The target was a SiaC family regulatory phosphoprotein domain-containing protein from Reichenbachiella.

Target sequence: MEKFLSTPSHTTPYIYFNPEDELLEMKGNSTLVNAREVFGELYQALGNFKKSIYPKLQVNIQLDYFNTSTYKCLLETMIYLKEMKSAGKSIVVNWYYSMEDEDALEQGEDIAQLSGMHLNLVGV

Starting minibinder: NLKKLLREEAKKYGPEVDYEKIIEAAIDMLEVLFDRAGIPFDEENRPLIESMGLLLFRVFVKINQKLLEYRKKQQ

In silico complex, binder last:
Amino acid sequence: MEKFLSTPSHTTPYIYFNPEDELLEMKGNSTLVNAREVFGELYQALGNFKKSIYPKLQVNIQLDYFNTSTYKCLLETMIYLKEMKSAGKSIVVNWYYSMEDEDALEQGEDIAQLSGMHLNLVGV
Amino acid sequence: NLKKLLREEAKKYGPEVDYEKIIEAAIDMLEVLFDRAGIPFDEENRPLIESMGLLLFRVFVKINQKLLEYRKKQQ
Repeated sequence: MEKFLSTPSHTTPYIYFNPEDELLEMKGNSTLVNAREVFGELYQALGNFKKSIYPKLQVNIQLDYFNTSTYKCLLETMIYLKEMKSAGKSIVVNWYYSMEDEDALEQGEDIAQLSGMHLNLVGV
Repeated sequence: NLKKLLREEAKKYGPEVDYEKIIEAAIDMLEVLFDRAGIPFDEENRPLIESMGLLLFRVFVKINQKLLEYRKKQQ
């Protein structure tokens, strides 16, 4: 089953996707001008996962700083996850935010509203 | 119309952000959302287009403000 790994840098986040682990994880900062350059490969892997018999995915997201290009990609990711959940997969999304960062909490609330995907908002 | 509405909303914010790029990005994303939902992007759905457009625009403005503040602190 297709996996995906993005190695973190100054402008790119850590992303780990492995259907065998039932895990998608994103951490760090994402300020790349065209975030599609990173998220595009993730979308291909998620497309294969959607068609597969794998029944579950846990999604953990903790992004400290990200730009509009990344937010658009995150929102598209959440819509895709909502479609999988509506089709019967067990999808759980945890949105981690620093309790010192009120904007991060609000960003999670907004993405849930815009995408229709339920997010567990977890203060750390 | 929608751009005009978003330009009016932009007046509530300071000058440090490129609001025309944000308006363009918000409309582009809004069209994606409507396409994925199967809802026509037309006059019949104008109230929904305007309400979601304002929400998305405000979200993008806040993202840019936070990023600018972060970059200032790094200097």

All structures and binding effects here were computed, and would need confirming by experiment.

After three edits, V to R at position 32, R to W at 36 and L to I at 67, the binder was predicted to bind more loosely. W36 still lay against target I79 but lost the salt bridge to E83. Binder R32 paired with target E76, though near the target's own positive R36, and I67 added contact with target F66. The electrostatic costs may have outweighed the gains.

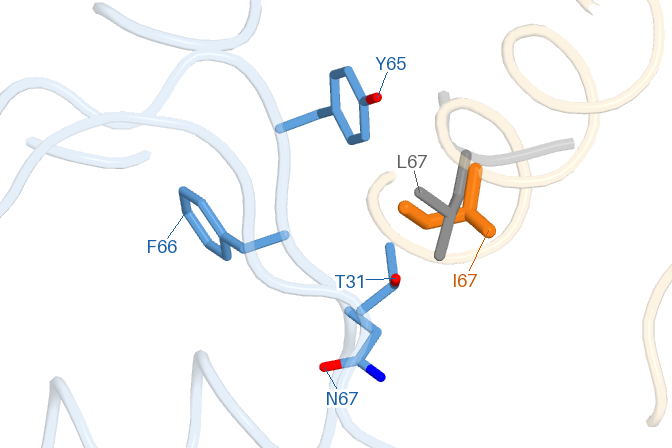
L to I at position 67 beside target F66 and N67, with the old side chain gray, the new one orange and target residues blue. Throughout, dashed lines are the polar contacts of just the one model drawn; only those that persist from model to model count as bonds in the text.

The next mutant changed E to D at position 16, and the computed outcome was essentially no change. Neither acid made lasting contact with the target from this loop, and the starting sequence remained the working design.

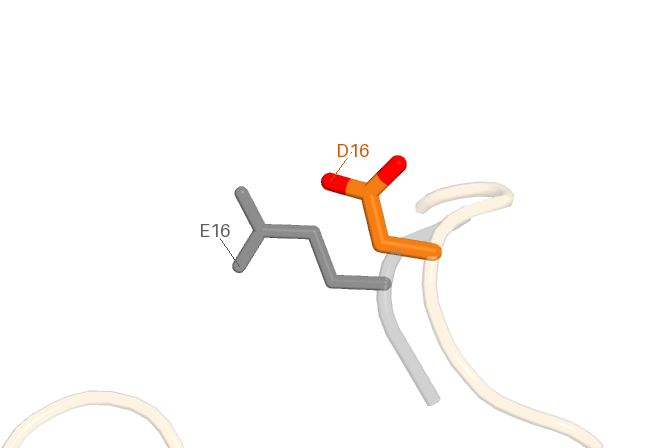
E to D at position 16, with no target residue near enough to draw.

With L to V at position 30 and M to A at 52, the mutant was expected to bind about as strongly as the working design. Position 30 made no stable contact, and M52 had only grazed target L114, so there was apparently little to lose. Neither edit was kept.

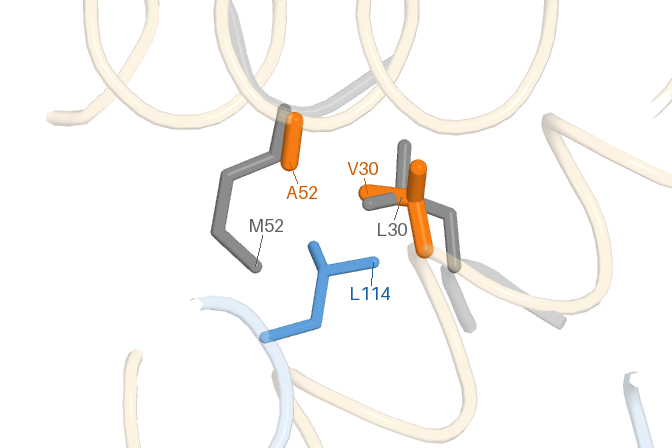
M to A at position 52 and L to V at 30, with target L114.

After L to G at position 33, L to Y at 55 and L to A at 56, predicted binding was far weaker. These leucines had touched target L75, I79, Q113 and L114. The mutant could not be placed reliably, but shrinking two of them probably stripped away hydrophobic packing.

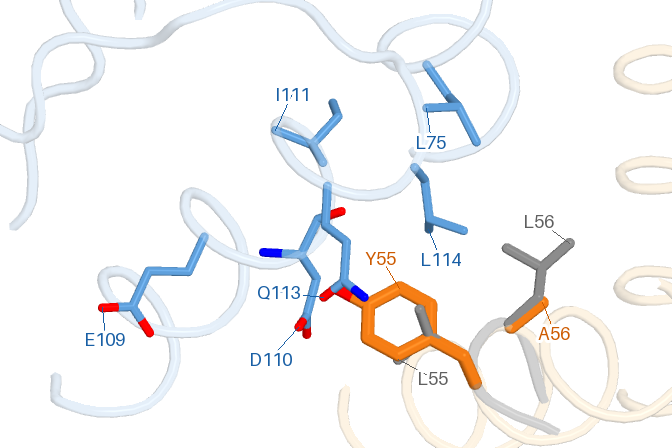
L to Y at position 55 and L to A at 56, overlaid on the earlier pose near target L75, Q113 and L114.

The binder next received L to F at position 33 and L to P at 55, and modelled binding declined. F33 preserved the contacts with target L75 and I79, whereas P55 let go of target Q113 and L114. Proline, which also disrupts helices, seemed the likelier culprit, though it was not tested alone.

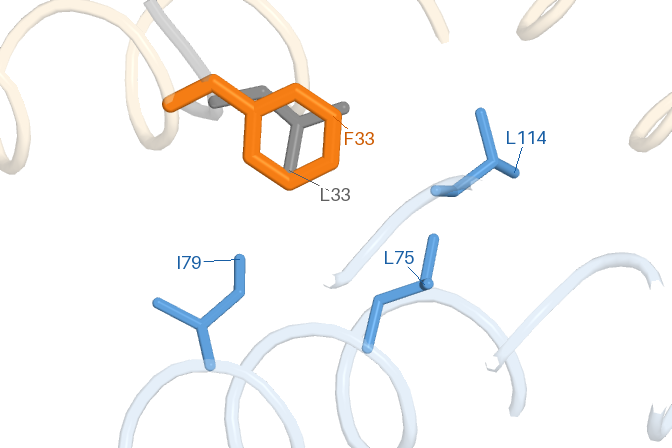
L to F at position 33, with target L75, I79 and L114.

A mutant with M to E at position 29, R to N at 36 and K to N at 66 was predicted to bind far less strongly than the working design. No dependable complex emerged. The edits removed the positive partners of target E83 and D101 and put a charge where methionine had rested on target K72 and L75; any of these could have hurt.

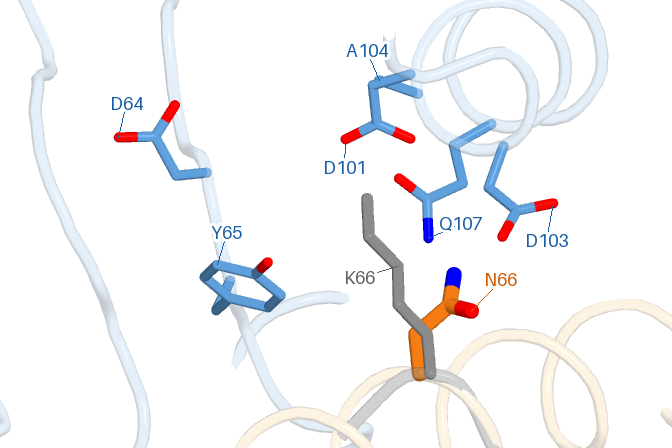
K to N at position 66, overlaid on the earlier pose near target Y65, D101 and D103.

After A to E at position 25 and Y to R at 70, the binder was expected to bind tighter. E25 only brushed target T68 and K72, as alanine had, and R70 took over tyrosine's contact with target Y65. Binder I63 newly reached target T68, but these small shifts did not clearly explain the gain. Both edits entered the working design.

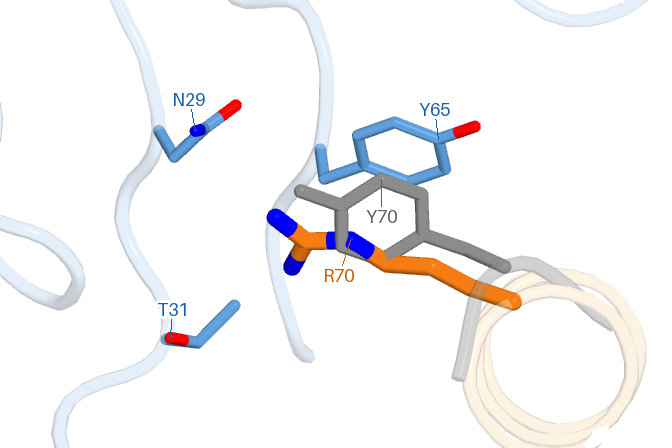
Y to R at position 70, with target N29, T31 and Y65.

Changing V to I at position 59 and I to Q at 63 brought a large decline in computed binding. I59 kept valine's contacts. I63 had nestled among target F66, N67, T68 and Y71; glutamine retained packing only with Y71, while hydrogen bonding to the F66 backbone and Q107. Those bonds probably could not repay the lost hydrophobic fit.

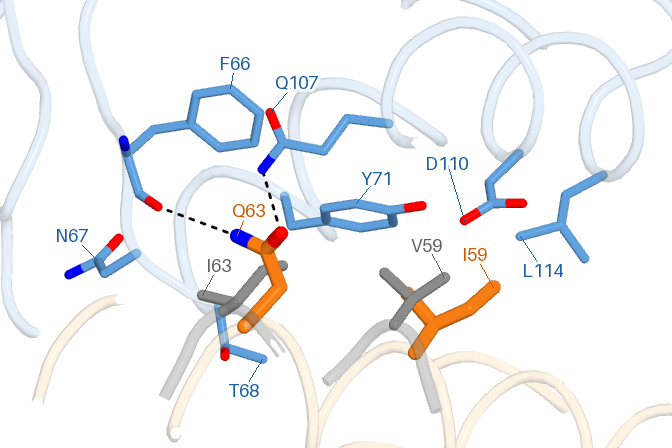
I to Q at position 63 and V to I at 59, with target F66, Y71, Q107 and D110.

The mutant with R to G at position 70 was predicted to bind less strongly than the working design. Contact with target Y65 nearly vanished, suggesting that a side chain was useful there, although glycine may also have loosened the helix.

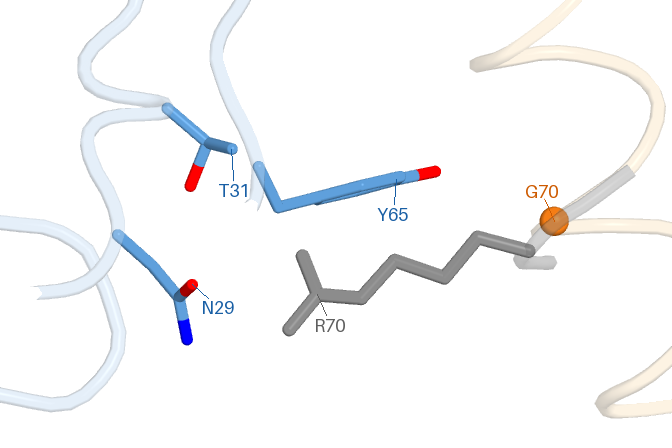
R to G at position 70, with target N29, T31 and Y65.

After V to D at position 59, modelled binding was tighter. Aspartate kept valine's contacts with target Y71 and D110, added a hydrogen bond to Y71 and reached Q107, while binder L56 settled against target Y71 and L114. The closer fit apparently outweighed having a like charge near target D110. The edit was carried forward.

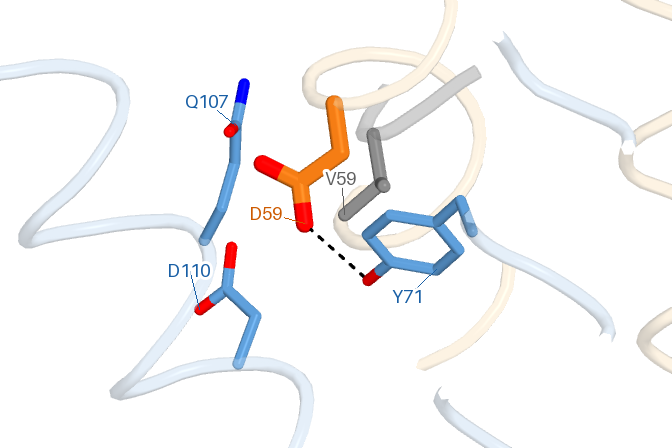
V to D at position 59, with target Y71, Q107 and D110.

Three edits followed, F to I at position 60, K to L at 62 and R to M at 70, and the predicted outcome was a steep decline. The binding geometry was uncertain. F60 had spanned target T68, Y71 and K72, and K62 had formed salt bridges with target D103 and E106. Isoleucine probably covered less surface, and leucine offered no charge.

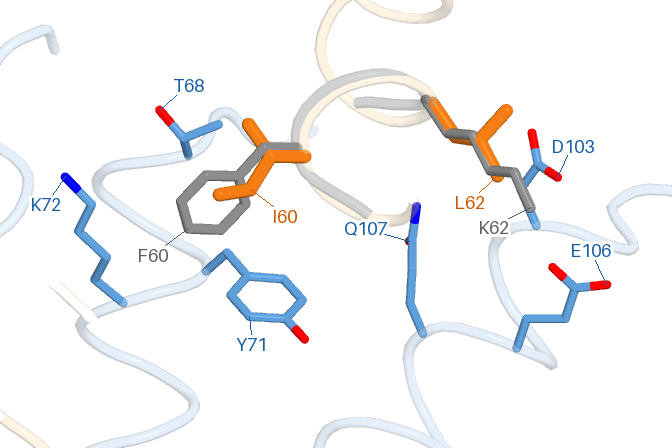
F to I at position 60 and K to L at 62, overlaid on the earlier pose near target Y71, K72, D103 and E106.

With D to A at position 59, the mutant was expected to bind about as well as the working design. Alanine still touched target Y71 but could not hydrogen bond to it. The earlier gain therefore may have owed more to removing valine, whose branched side chain suits helices less well, than to that bond. D59 stayed.

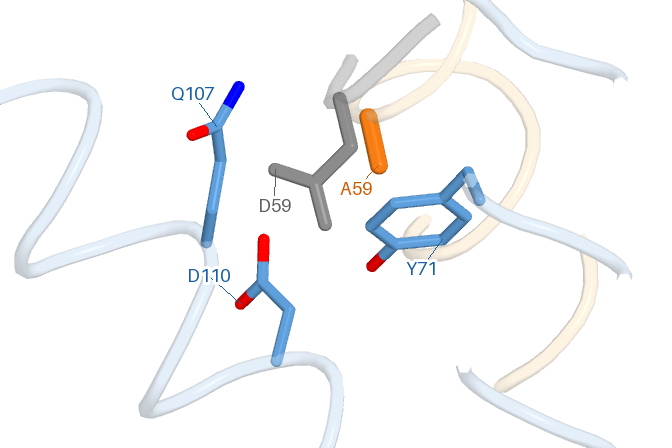
D to A at position 59, with target Y71, Q107 and D110.

After E to K at position 31, M to Q at 52 and L to I at 55, the binder was predicted to bind tighter. I55 touched target L114 as well as D110, Q52 maintained contact with L114, and K31 made no stable contact. Binder E25 also gained a salt bridge to target K72. The credit could not be divided, and all three edits joined the working design.

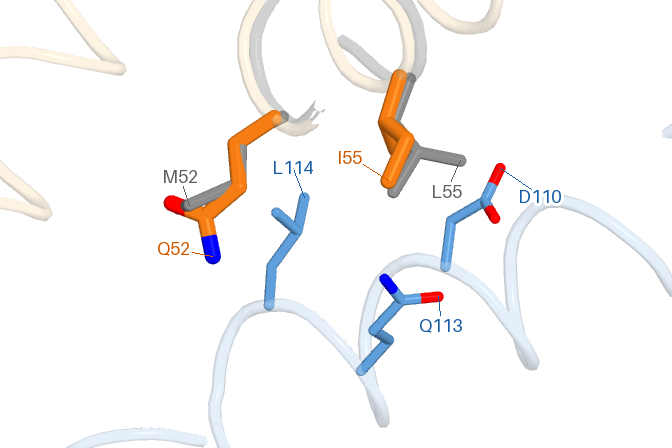
L to I at position 55 and M to Q at 52, with target D110, Q113 and L114.

The next mutant combined E to S at position 25, I to L at 63 and R to M at 70, and computed binding fell. S25 replaced the salt bridge to target K72 with a hydrogen bond. L63 gained a backbone hydrogen bond to target Y65 but lost N67, while M70 stayed against Y65. Binder L56, D59 and K62 also shed contacts, suggesting a poorer fit along the helix.

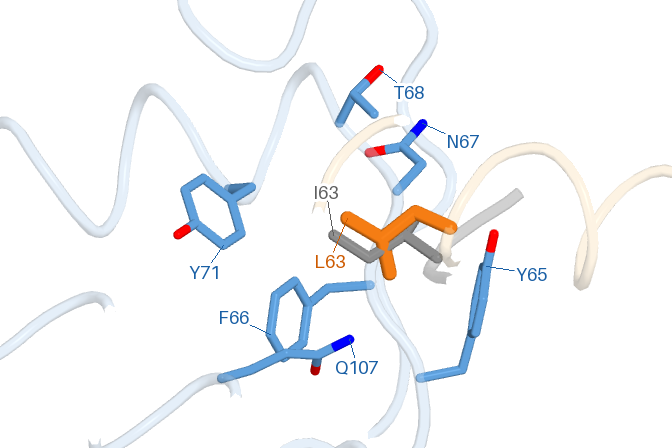
I to L at position 63, with target Y65, F66, N67, T68 and Y71.

With I to E at position 55 and R to K at 70, the mutant was predicted to bind far less strongly than the working design. K70 still met target Y65. E55 hydrogen bonded to target Q113, but left L114 and sat close to the acidic D110. Repulsion and lost hydrophobic contact were plausible causes, as was the broken salt bridge between binder E25 and target K72.

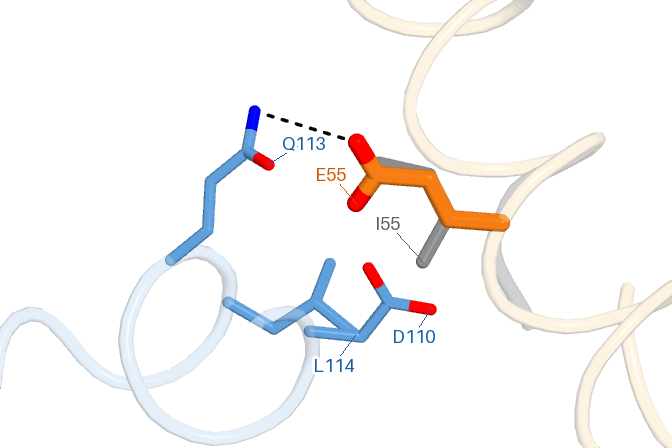
I to E at position 55, with target D110, Q113 and L114.

After L to F at position 33, F to I at 60 and R to L at 70, the binder was expected to bind much more loosely. It could not be positioned with confidence. Both mutants carrying I60 fared this way, hinting that the aromatic ring against target T68, Y71 and K72 mattered, though neither isolated that edit.

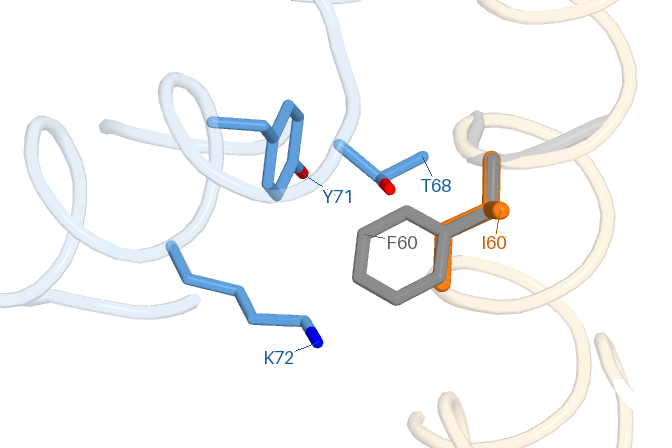
F to I at position 60, overlaid on the earlier pose near target T68, Y71 and K72.

The best design overall carried E25, K31, Q52, I55, D59 and R70, and was predicted to bind far better than the start, with a confidently modelled interface.

Final sequence: NLKKLLREEAKKYGPEVDYEKIIEEAIDMLKVLFDRAGIPFDEENRPLIESQGLILFRDFVKINQKLLERRKKQQ

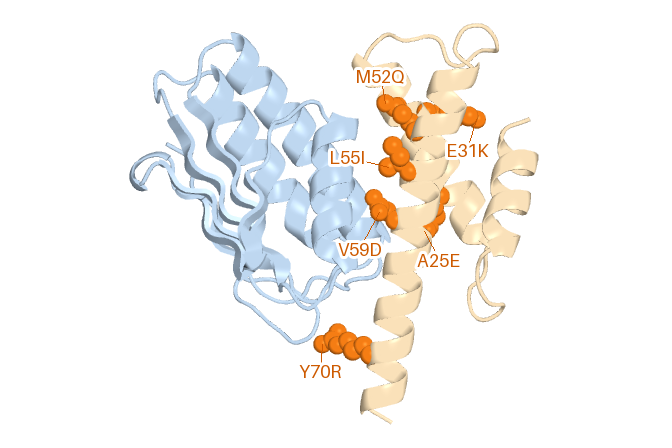
The final complex, with the target pale blue, the binder pale orange and side chains that differ from the start as orange spheres.

The predictions favored a hydrophobic core contributed by the binder's second and third helices: aromatic F60 and aliphatic I63 around target T68 and Y71, with nonpolar M29, L33, I55 and L56 covering target L75 and L114. Around it they favored complementary charges, pairing binder E25, R36, K62 and K66 with target K72, E83, E106 and D101, respectively. Position 59 did well with aspartate or alanine, and position 70 with a long side chain such as arginine against target Y65. Although mostly drawn from combined edits, the predictions argued against glycine or proline in these helices, an acid at 55, a polar residue at 63, losing the ring at 60 and giving up the salt bridges.